Side-chain swaps in a minibinder against a gammaproteobacterial cytochrome c

This site on cytochrome c from Gammaproteobacteria posed a problem of fit: a binder had to cover a helical surface rich in leucine, methionine and aromatic side chains while accommodating the polar and charged groups among them. Every structure and outcome described here was predicted by a computer model, and none was measured.

Target sequence: MKKQTLLGTLLGLSLLSSATVAHIEQSEPLQSLRQSYFALLGMTFGPMGDMVKGKIEWDNALFTTWANDLNHAAQFGVERGFAPGSDKGMTRAKPNIWSNMDDFQSKLDNFRAAAANLADIAAEGDPAASREQFVATGGTCKACHDEYKSKDYLY

Starting minibinder: EAELEAKLDAEERRRLRSYMRTAADFLGALKARGFSQEDYDDAYSAIRRLIHTNAAVYFKQKGDPEGATAFIRLADKYLGEIDRALN

This is the structural model for those sequences.
């Protein structure tokens, strides 16, 4: 059989199956949407931050690729993950989101506008302007987190 | 696939698992909430591109092109499995 490697079989089974099973058994769909949305934003915003800090050598094309990906992810309707009754389970989302949806929506709109502007500025190729808008975009993340995200899981 | 996983160290395998969990969670949530197939396809493509880009950067800095190839091929395999499970 072409899968004769004992070590490979053990490693292959552990790479995905545990994480998939844990997710399926423990996740509410709306909580899962919120958590994975943040993780995706981090997959772009993190490396851009590393580049801004000098941990990754500045590369305008690569920064622009990440900025475009961030903007694309930002356009997904994450507010659908905050429907009434979706505050159940293990979450860091504060309950006051559900009683302050207009303000929450406003902060999401600010983030989306900042992310779109970051993509536009990145495409122009000025590293100083890109760094400045990156910081501004981070500020919109902080504005929402300061109001609606707890330091620890609430349940 | 066992041969590909052997080309990755423990941290790289943990990163691959994290990316796959994120992909499964997001794509699964889109399906569960009735997002359009267009939205799903866009998310799938964006996630795949992100994983490929981030892996390429990491393994280039490490000087490990075999690791890059292994990581990307495993990611594509697992993304395909997630896609089939959801569709």
């Amino acid at each position: 059989m072409k899968k004769q490697t004992l070590l490979g079989t053990l490693l292959g089974l552990s790479l995905l199956s545990s994480a998939t099973v844990a997710h399926i058994e423990q996740s509410e769909p709306l909580q899962s949407l919120r958590q994975s949305y943040f993780a995706l934003l981090g997959m772009t915003f993190g490396p851009m931050g590393d580049m801004v800090k000098g941990k990754i050598e500045w590369d305008n094309a690569l920064f622009t690729t990440w900025a475009n990906d961030l903007n694309h992810a930002a356009q997904f309707g994450v507010e659908r993950g905050f429907a009434p009754g979706s505050d159940k389970g293990m979450t860091r989302a504060k309950p006051n989101i559900w009683s302050n949806m207009d303000d929450f929506q406003s902060k999401l709109d600010n983030f989306r506008a900042a992310a779109a502007n970051l993509a536009d500025i990145a495409a122009e190729g000025d590293p100083a302007a890109s760094r400045e808008q990156f910081v501004a975009t981070g500020g919109t993340c902080k504005a929402c987190h300061d109001e609606y995200k707890s330091k620890d899981y609430l349940y | 696939e066992a041969e590909l996983e052997a080309k990755l160290d423990a941290e790289e395998r943990r990163r691959l698992r994290s990316y796959m969990r994120t992909a499964a969670d997001f794509l699964g949530a889109l399906k569960a909430r009735g997002f359009s197939q267009e939205d799903y396809d866009d998310a799938y493509s964006a996630i795949r591109r992100l994983i490929h880009t981030n892996a390429a950067v990491y393994f280039k800095q490490k000087g490990d092109p075999e690791g890059a190839t292994a990581f990307i091929r495993l990611a594509d395999k697992y993304l395909g499995e997630i896609d089939r499970a959801l569709n």

In the starting complex, Phe26 on binder helix 2 lay among target Leu33, Ser36, Tyr37, Leu40 and Phe76. On binder helix 3, Arg49 formed a salt bridge with target Asp69, and Asn54 hydrogen-bonded to target Trp66 and the Met43 backbone. Each mutant carried one swap in the binder and was compared with the parent, meaning the best design up to that point.

Glu66Lys, on helix 4, left predicted binding about the same. The binder shifted on the target, but neither side chain made a lasting contact, which may explain why reversing the charge mattered so little.

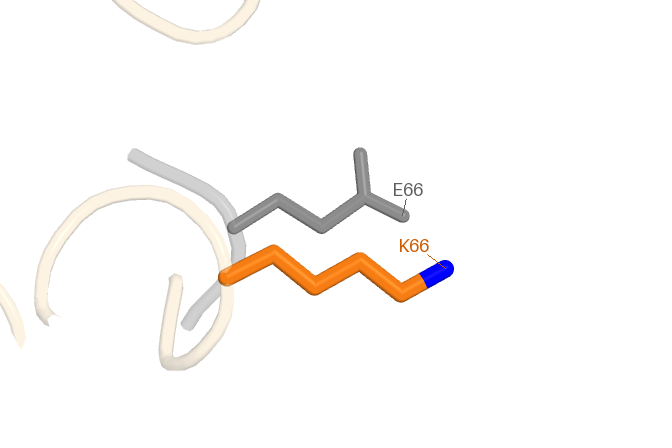
Glu66Lys, with the old side chain gray and the new one orange; target residues, blue in close-ups, were too distant to be drawn here. Each close-up shows one of several predicted models, with close polar atoms joined by dashes; the text goes by what most predictions agree on, which may be fewer bonds.

The Leu50Ile mutant was predicted to bind far more tightly and became the parent. On helix 3, leucine had rested against target Met43 and Thr44; isoleucine kept both and also reached Asp69. Binder Thr22 moved from target Leu40 to Met43, and binder Asp42 gained a hydrogen bond to target His72. Because the two side chains are isomers, the gain probably came from shape, with branching nearer the backbone seating the helix better.

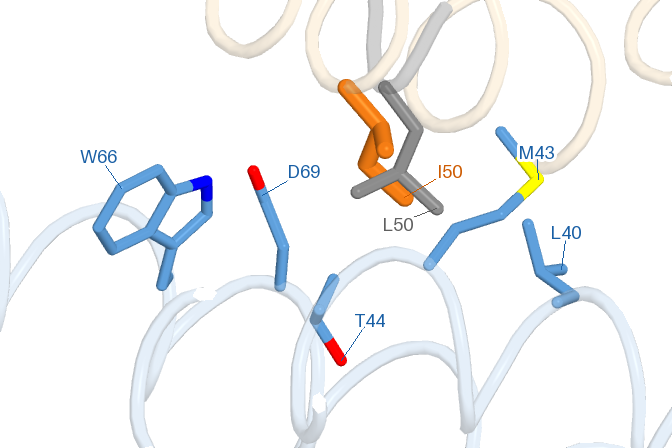
Leu50Ile with target Leu40, Met43, Thr44, Trp66 and Asp69.

On helix 1, Glu5Leu had a neutral predicted effect. Neither residue engaged the target steadily, and a shift that brought binder Ala85 against target Val21 gave no evident advantage.

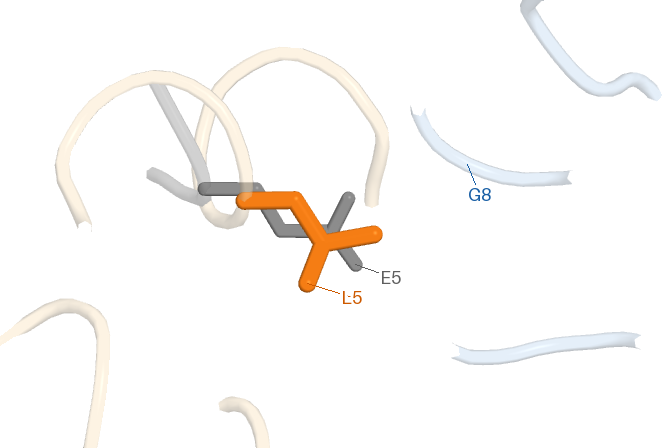
Glu5Leu with target Gly8.

Glu81Phe, on helix 4, was not expected to alter affinity. Glutamate had grazed target Leu6 and Leu7, whereas the ring lay against Leu13 and Leu16 in a shifted complex. Binder Arg21 and Asp25 also gained hydrogen bonds to target His23, so added contacts alone did not make a better design.

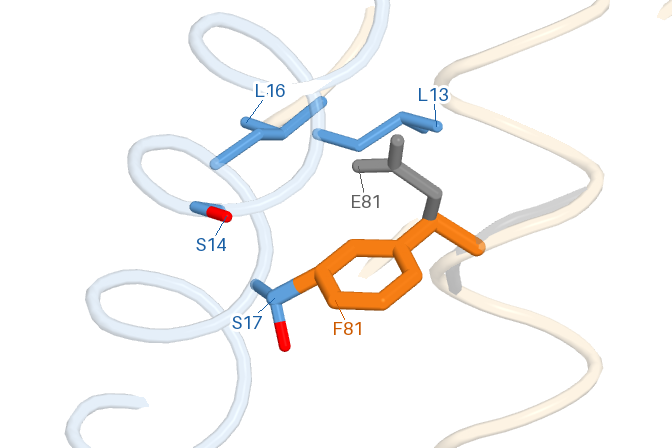
Glu81Phe with target Leu13, Ser14, Leu16 and Ser17, the old binder overlaid on the new pose.

Ile50Met was predicted to diminish binding, and isoleucine stayed. Methionine still touched target Met43, Thr44 and Asp69, but binder Thr22 slipped back from target Met43 to Leu40, and binder Asp42 lost its bond to target His72. Leucine had shown the same arrangement, suggesting that isoleucine's stiffer, beta-branched shape supported contacts beyond its own.

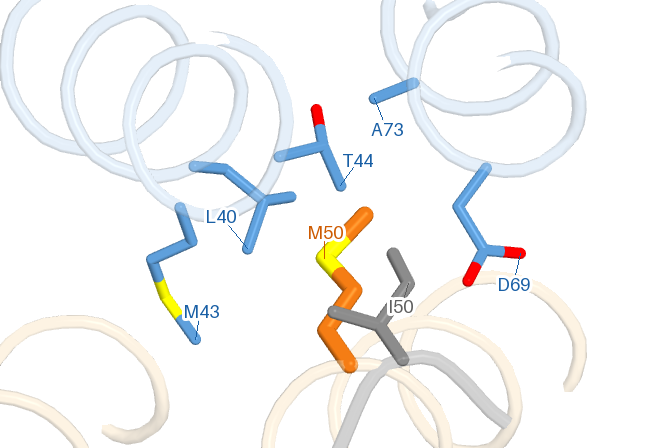
Ile50Met with target Leu40, Met43, Thr44, Asp69 and Ala73.

Predicted binding held steady with Gln61Trp on helix 3. Glutamine's hydrogen bond to the backbone of target Lys55 disappeared, and tryptophan found no stable partner. The bond was perhaps dispensable, or offset by a new contact between binder Phe35 and target Gly77.

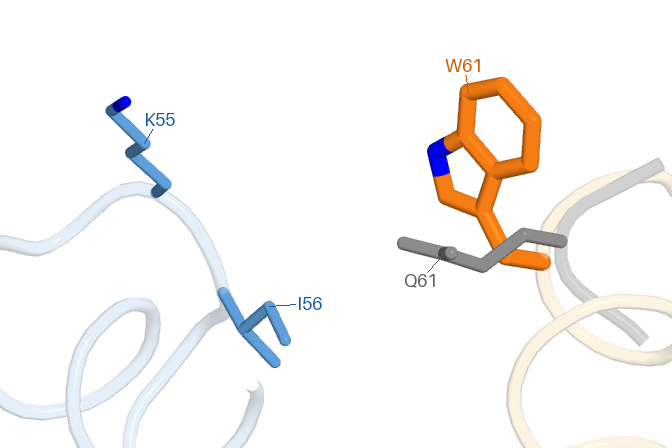
Gln61Trp with target Lys55 and Ile56.

Glu1Asp, at the binder's amino terminus, was expected to enhance affinity and was carried forward alongside Ile50. The swap shortened the side chain and kept its charge. Neither residue held on to the target, so the contacts did not explain the gain.

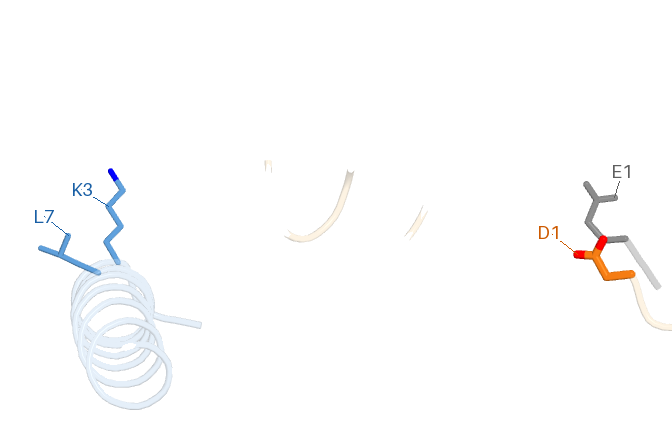
Glu1Asp with target Lys3 and Leu7.

The predicted effect of Arg33Leu, on helix 2, was positive, and this mutant became the parent. Arginine had lain against target Pro29 and Leu30. Leucine kept those contacts and added the target's own Leu33, plus a backbone hydrogen bond to target Arg80 that the starting design had also made. A compact nonpolar side chain plausibly suited this greasy patch better than a long charged one. The binder also shifted, bringing its Tyr78 onto target Leu16 and its Ala85 onto target Val21.

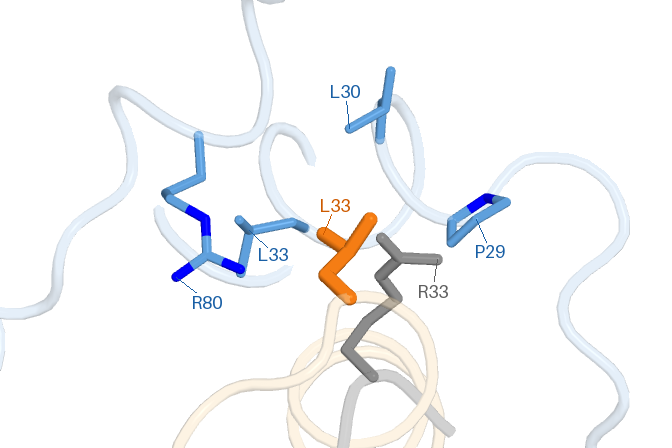
Arg33Leu with target Pro29, Leu30, Leu33 and Arg80.

The Glu81Leu mutant was predicted to bind about as tightly as the parent. Glutamate had brushed target Leu16 and Ser17, while leucine made no persistent contact. As with phenylalanine, a hydrophobic residue here brought no benefit.

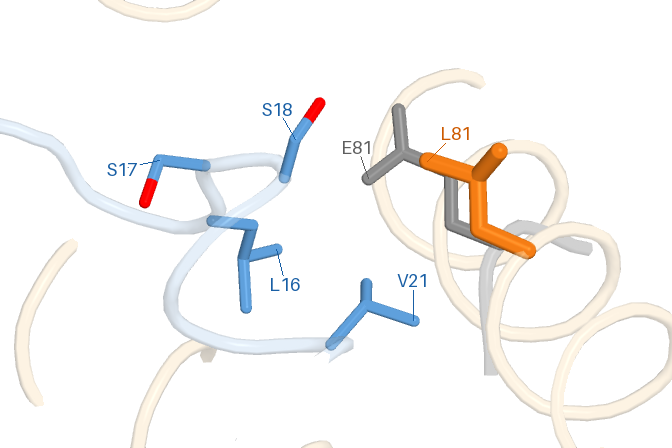
Glu81Leu with target Leu16, Ser17, Ser18 and Val21.

Glu5Asp made no appreciable difference to expected affinity. Aspartate came just within reach of target Leu15, where glutamate had lacked a steady partner, and this helix 1 position again appeared peripheral.

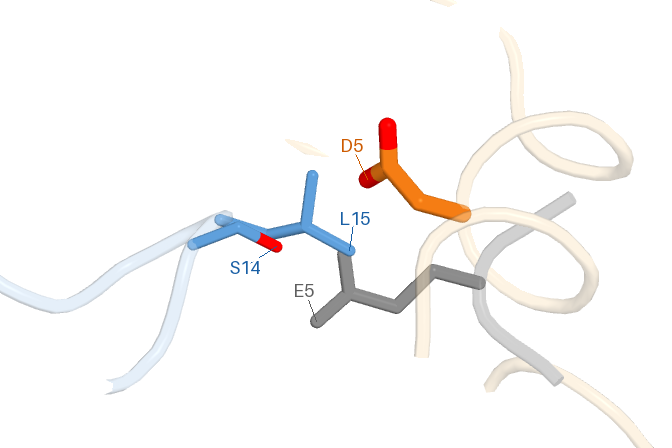
Glu5Asp with target Ser14 and Leu15.

For Tyr19Asp, on helix 2, the predicted effect was neutral. The small acid met target Met43 just as the aromatic residue had, implying that the ring was not essential.

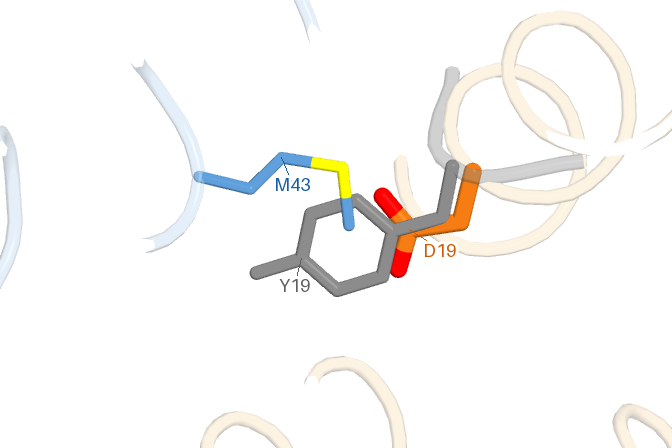
Tyr19Asp with target Met43.

Ala43Leu, on helix 3, left modelled affinity essentially unchanged. Alanine had sat against target Phe76, whereas leucine only skimmed Leu40. Binder Leu30 and Phe35 took up contact with target Phe76, possibly compensating.

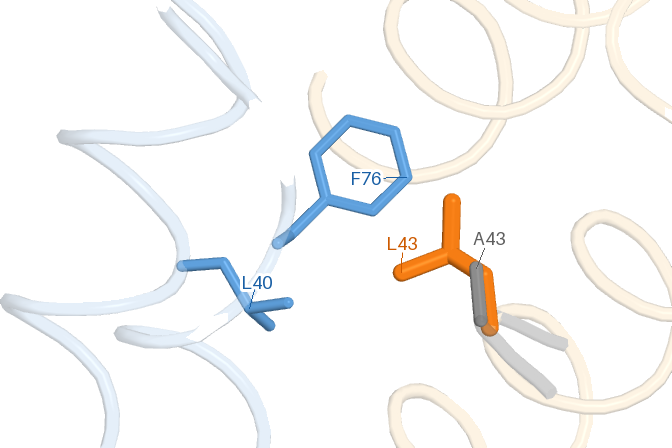
Ala43Leu with target Leu40 and Phe76.

Val57Phe, further along helix 3, was predicted neither to boost nor to diminish binding. The ring kept valine's contacts with target Leu62 and Trp66 and extended to Ile56. As the binder moved, its Asp42 met target Phe76, but its Thr22, Tyr78 and Ala85 lost contacts, so gains and losses may have cancelled.

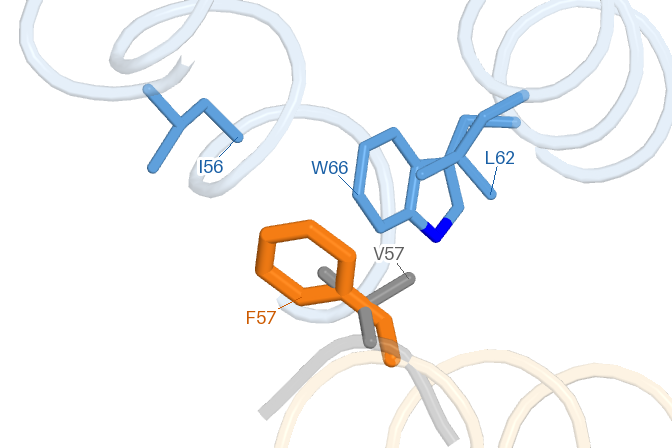
Val57Phe with target Ile56, Leu62 and Trp66.

With Ile51Lys, also on helix 3, the design was predicted to bind more weakly, and the parent was kept. Isoleucine had made only glancing contact with target Met43, and lysine made none that lasted. So small a loss hardly explained the result; the charge may instead have disturbed the binder's own packing.

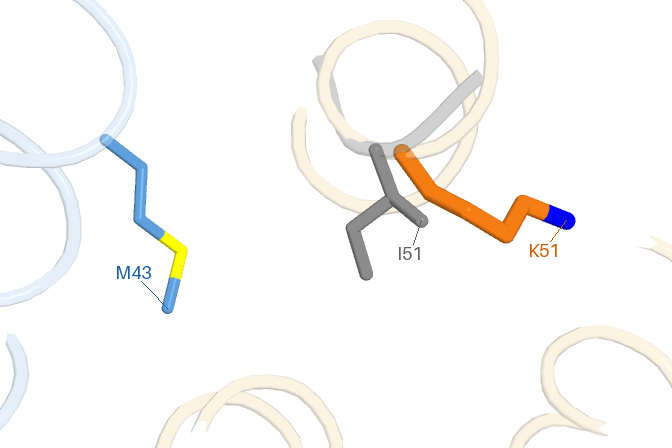
Ile51Lys with target Met43.

No real change in affinity was expected from Tyr78Leu on helix 4. Tyrosine's contact with target Leu16 gave way to a faint one with Thr9, and binder Ala85 left target Val21. This helix's contacts with the target's amino-terminal stretch seemed to count for little.

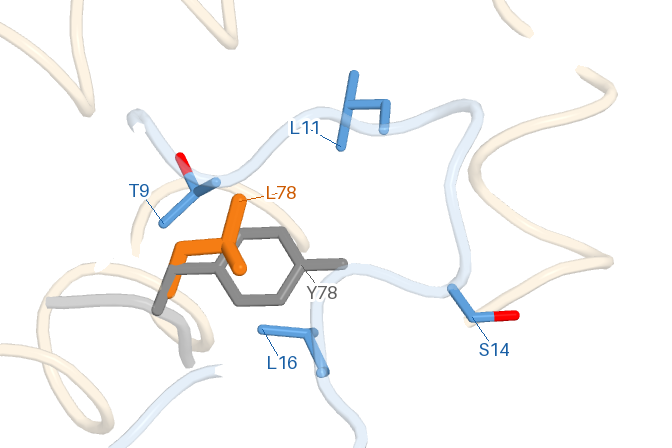
Tyr78Leu with target Thr9, Leu11, Ser14 and Leu16.

Ala24Thr, on helix 2, roughly matched the parent in predicted binding. Threonine did not maintain alanine's contact with target Ile24, which was apparently a minor one.

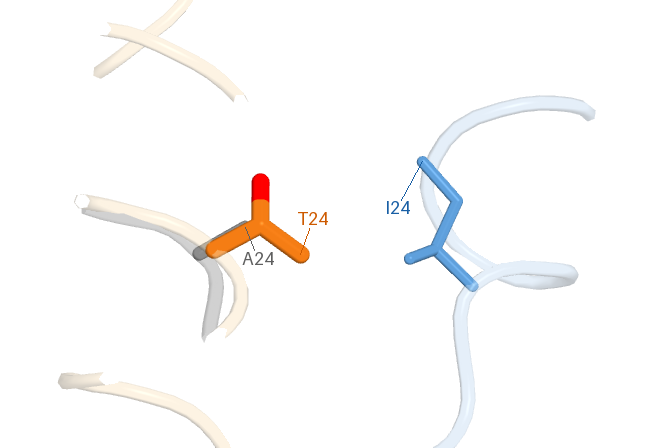
Ala24Thr with target Ile24.

Ala29Leu, on the same helix, was expected to reduce affinity sharply and was not kept. Alanine had fitted against target Ser32 and Leu33, and leucine additionally reached Ile24 and Pro29. However, binder Phe26 lost its backbone hydrogen bond to target Ser36, and binder Ala32 and Leu33 both came away from target Pro29. The larger side chain probably wedged apart two closely fitting helices.

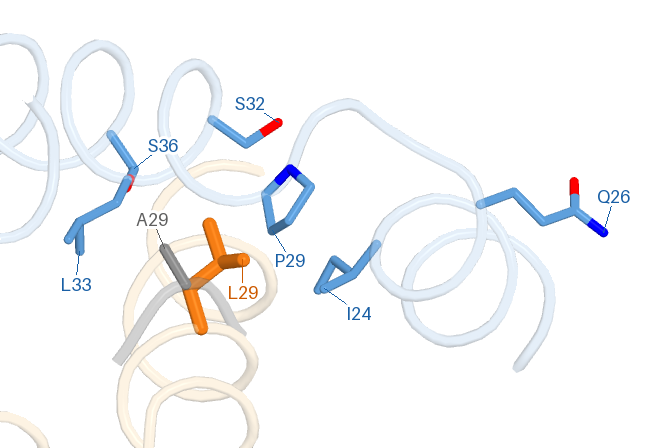
Ala29Leu with target Ile24, Gln26, Pro29, Ser32, Leu33 and Ser36.

The predicted effect of Asp25Ser, also on helix 2, was negligible. Both residues lay at the limit of contact with target Ser32 and Ser36. The binder shifted and its Tyr78 and Ala85 lost their partners, at no apparent cost.

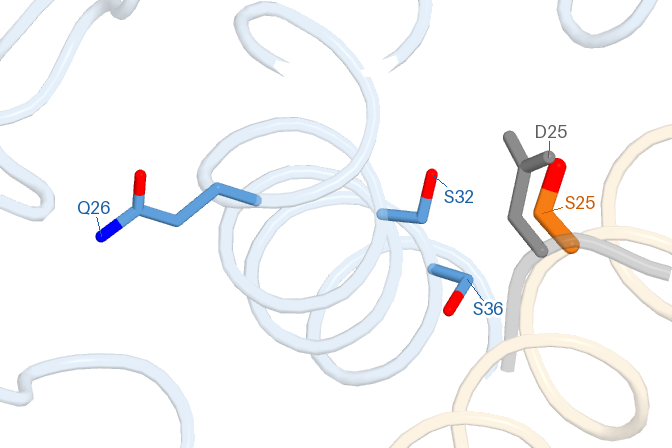
Asp25Ser with target Gln26, Ser32 and Ser36.

The best design overall combined Glu1Asp, Arg33Leu and Leu50Ile. It was predicted to bind far more tightly than the starting minibinder, and its interface was modelled with confidence.

Final sequence: DAELEAKLDAEERRRLRSYMRTAADFLGALKALGFSQEDYDDAYSAIRRIIHTNAAVYFKQKGDPEGATAFIRLADKYLGEIDRALN

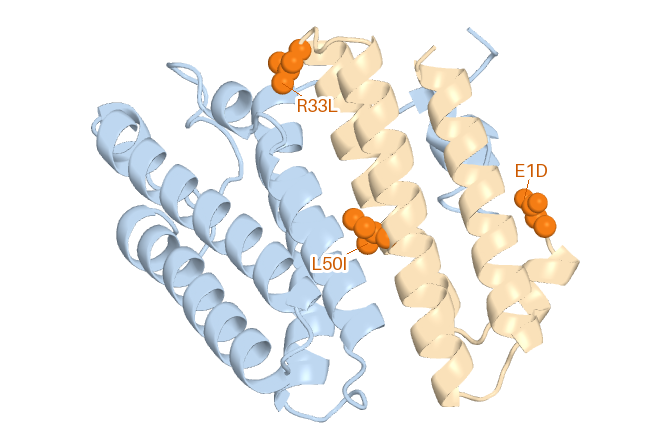
The whole final complex, with the target pale blue, the binder pale orange, and the changed binder side chains Asp1, Leu33 and Ile50 as orange spheres.

Taken together, the predictions favored an interface carried by binder helices 2 and 3. At binder position 50, facing target Met43, Thr44 and Asp69, they preferred beta-branched isoleucine to leucine or methionine. They favored nonpolar leucine over arginine at binder position 33, against target Pro29, Leu30 and Leu33, and a small alanine at position 29, where the helices ran close. Aspartate was preferred at binder position 1 for no visible reason. Binder Phe26 kept its largely hydrophobic seat in the final design, and Arg49 and Asn54 their polar links to target Asp69, Met43 and Trp66, although no swap tested these binder residues.

The predictions argued against bulk at binder position 29 and against lysine in place of Ile51. They gave no reward for larger hydrophobic side chains at binder positions 43, 57 and 61, or for changes at 5, 78 and 81 near the target's amino-terminal stretch. What they favored most was nonpolar side chains shaped to fit the central helical surface without displacing their neighbors.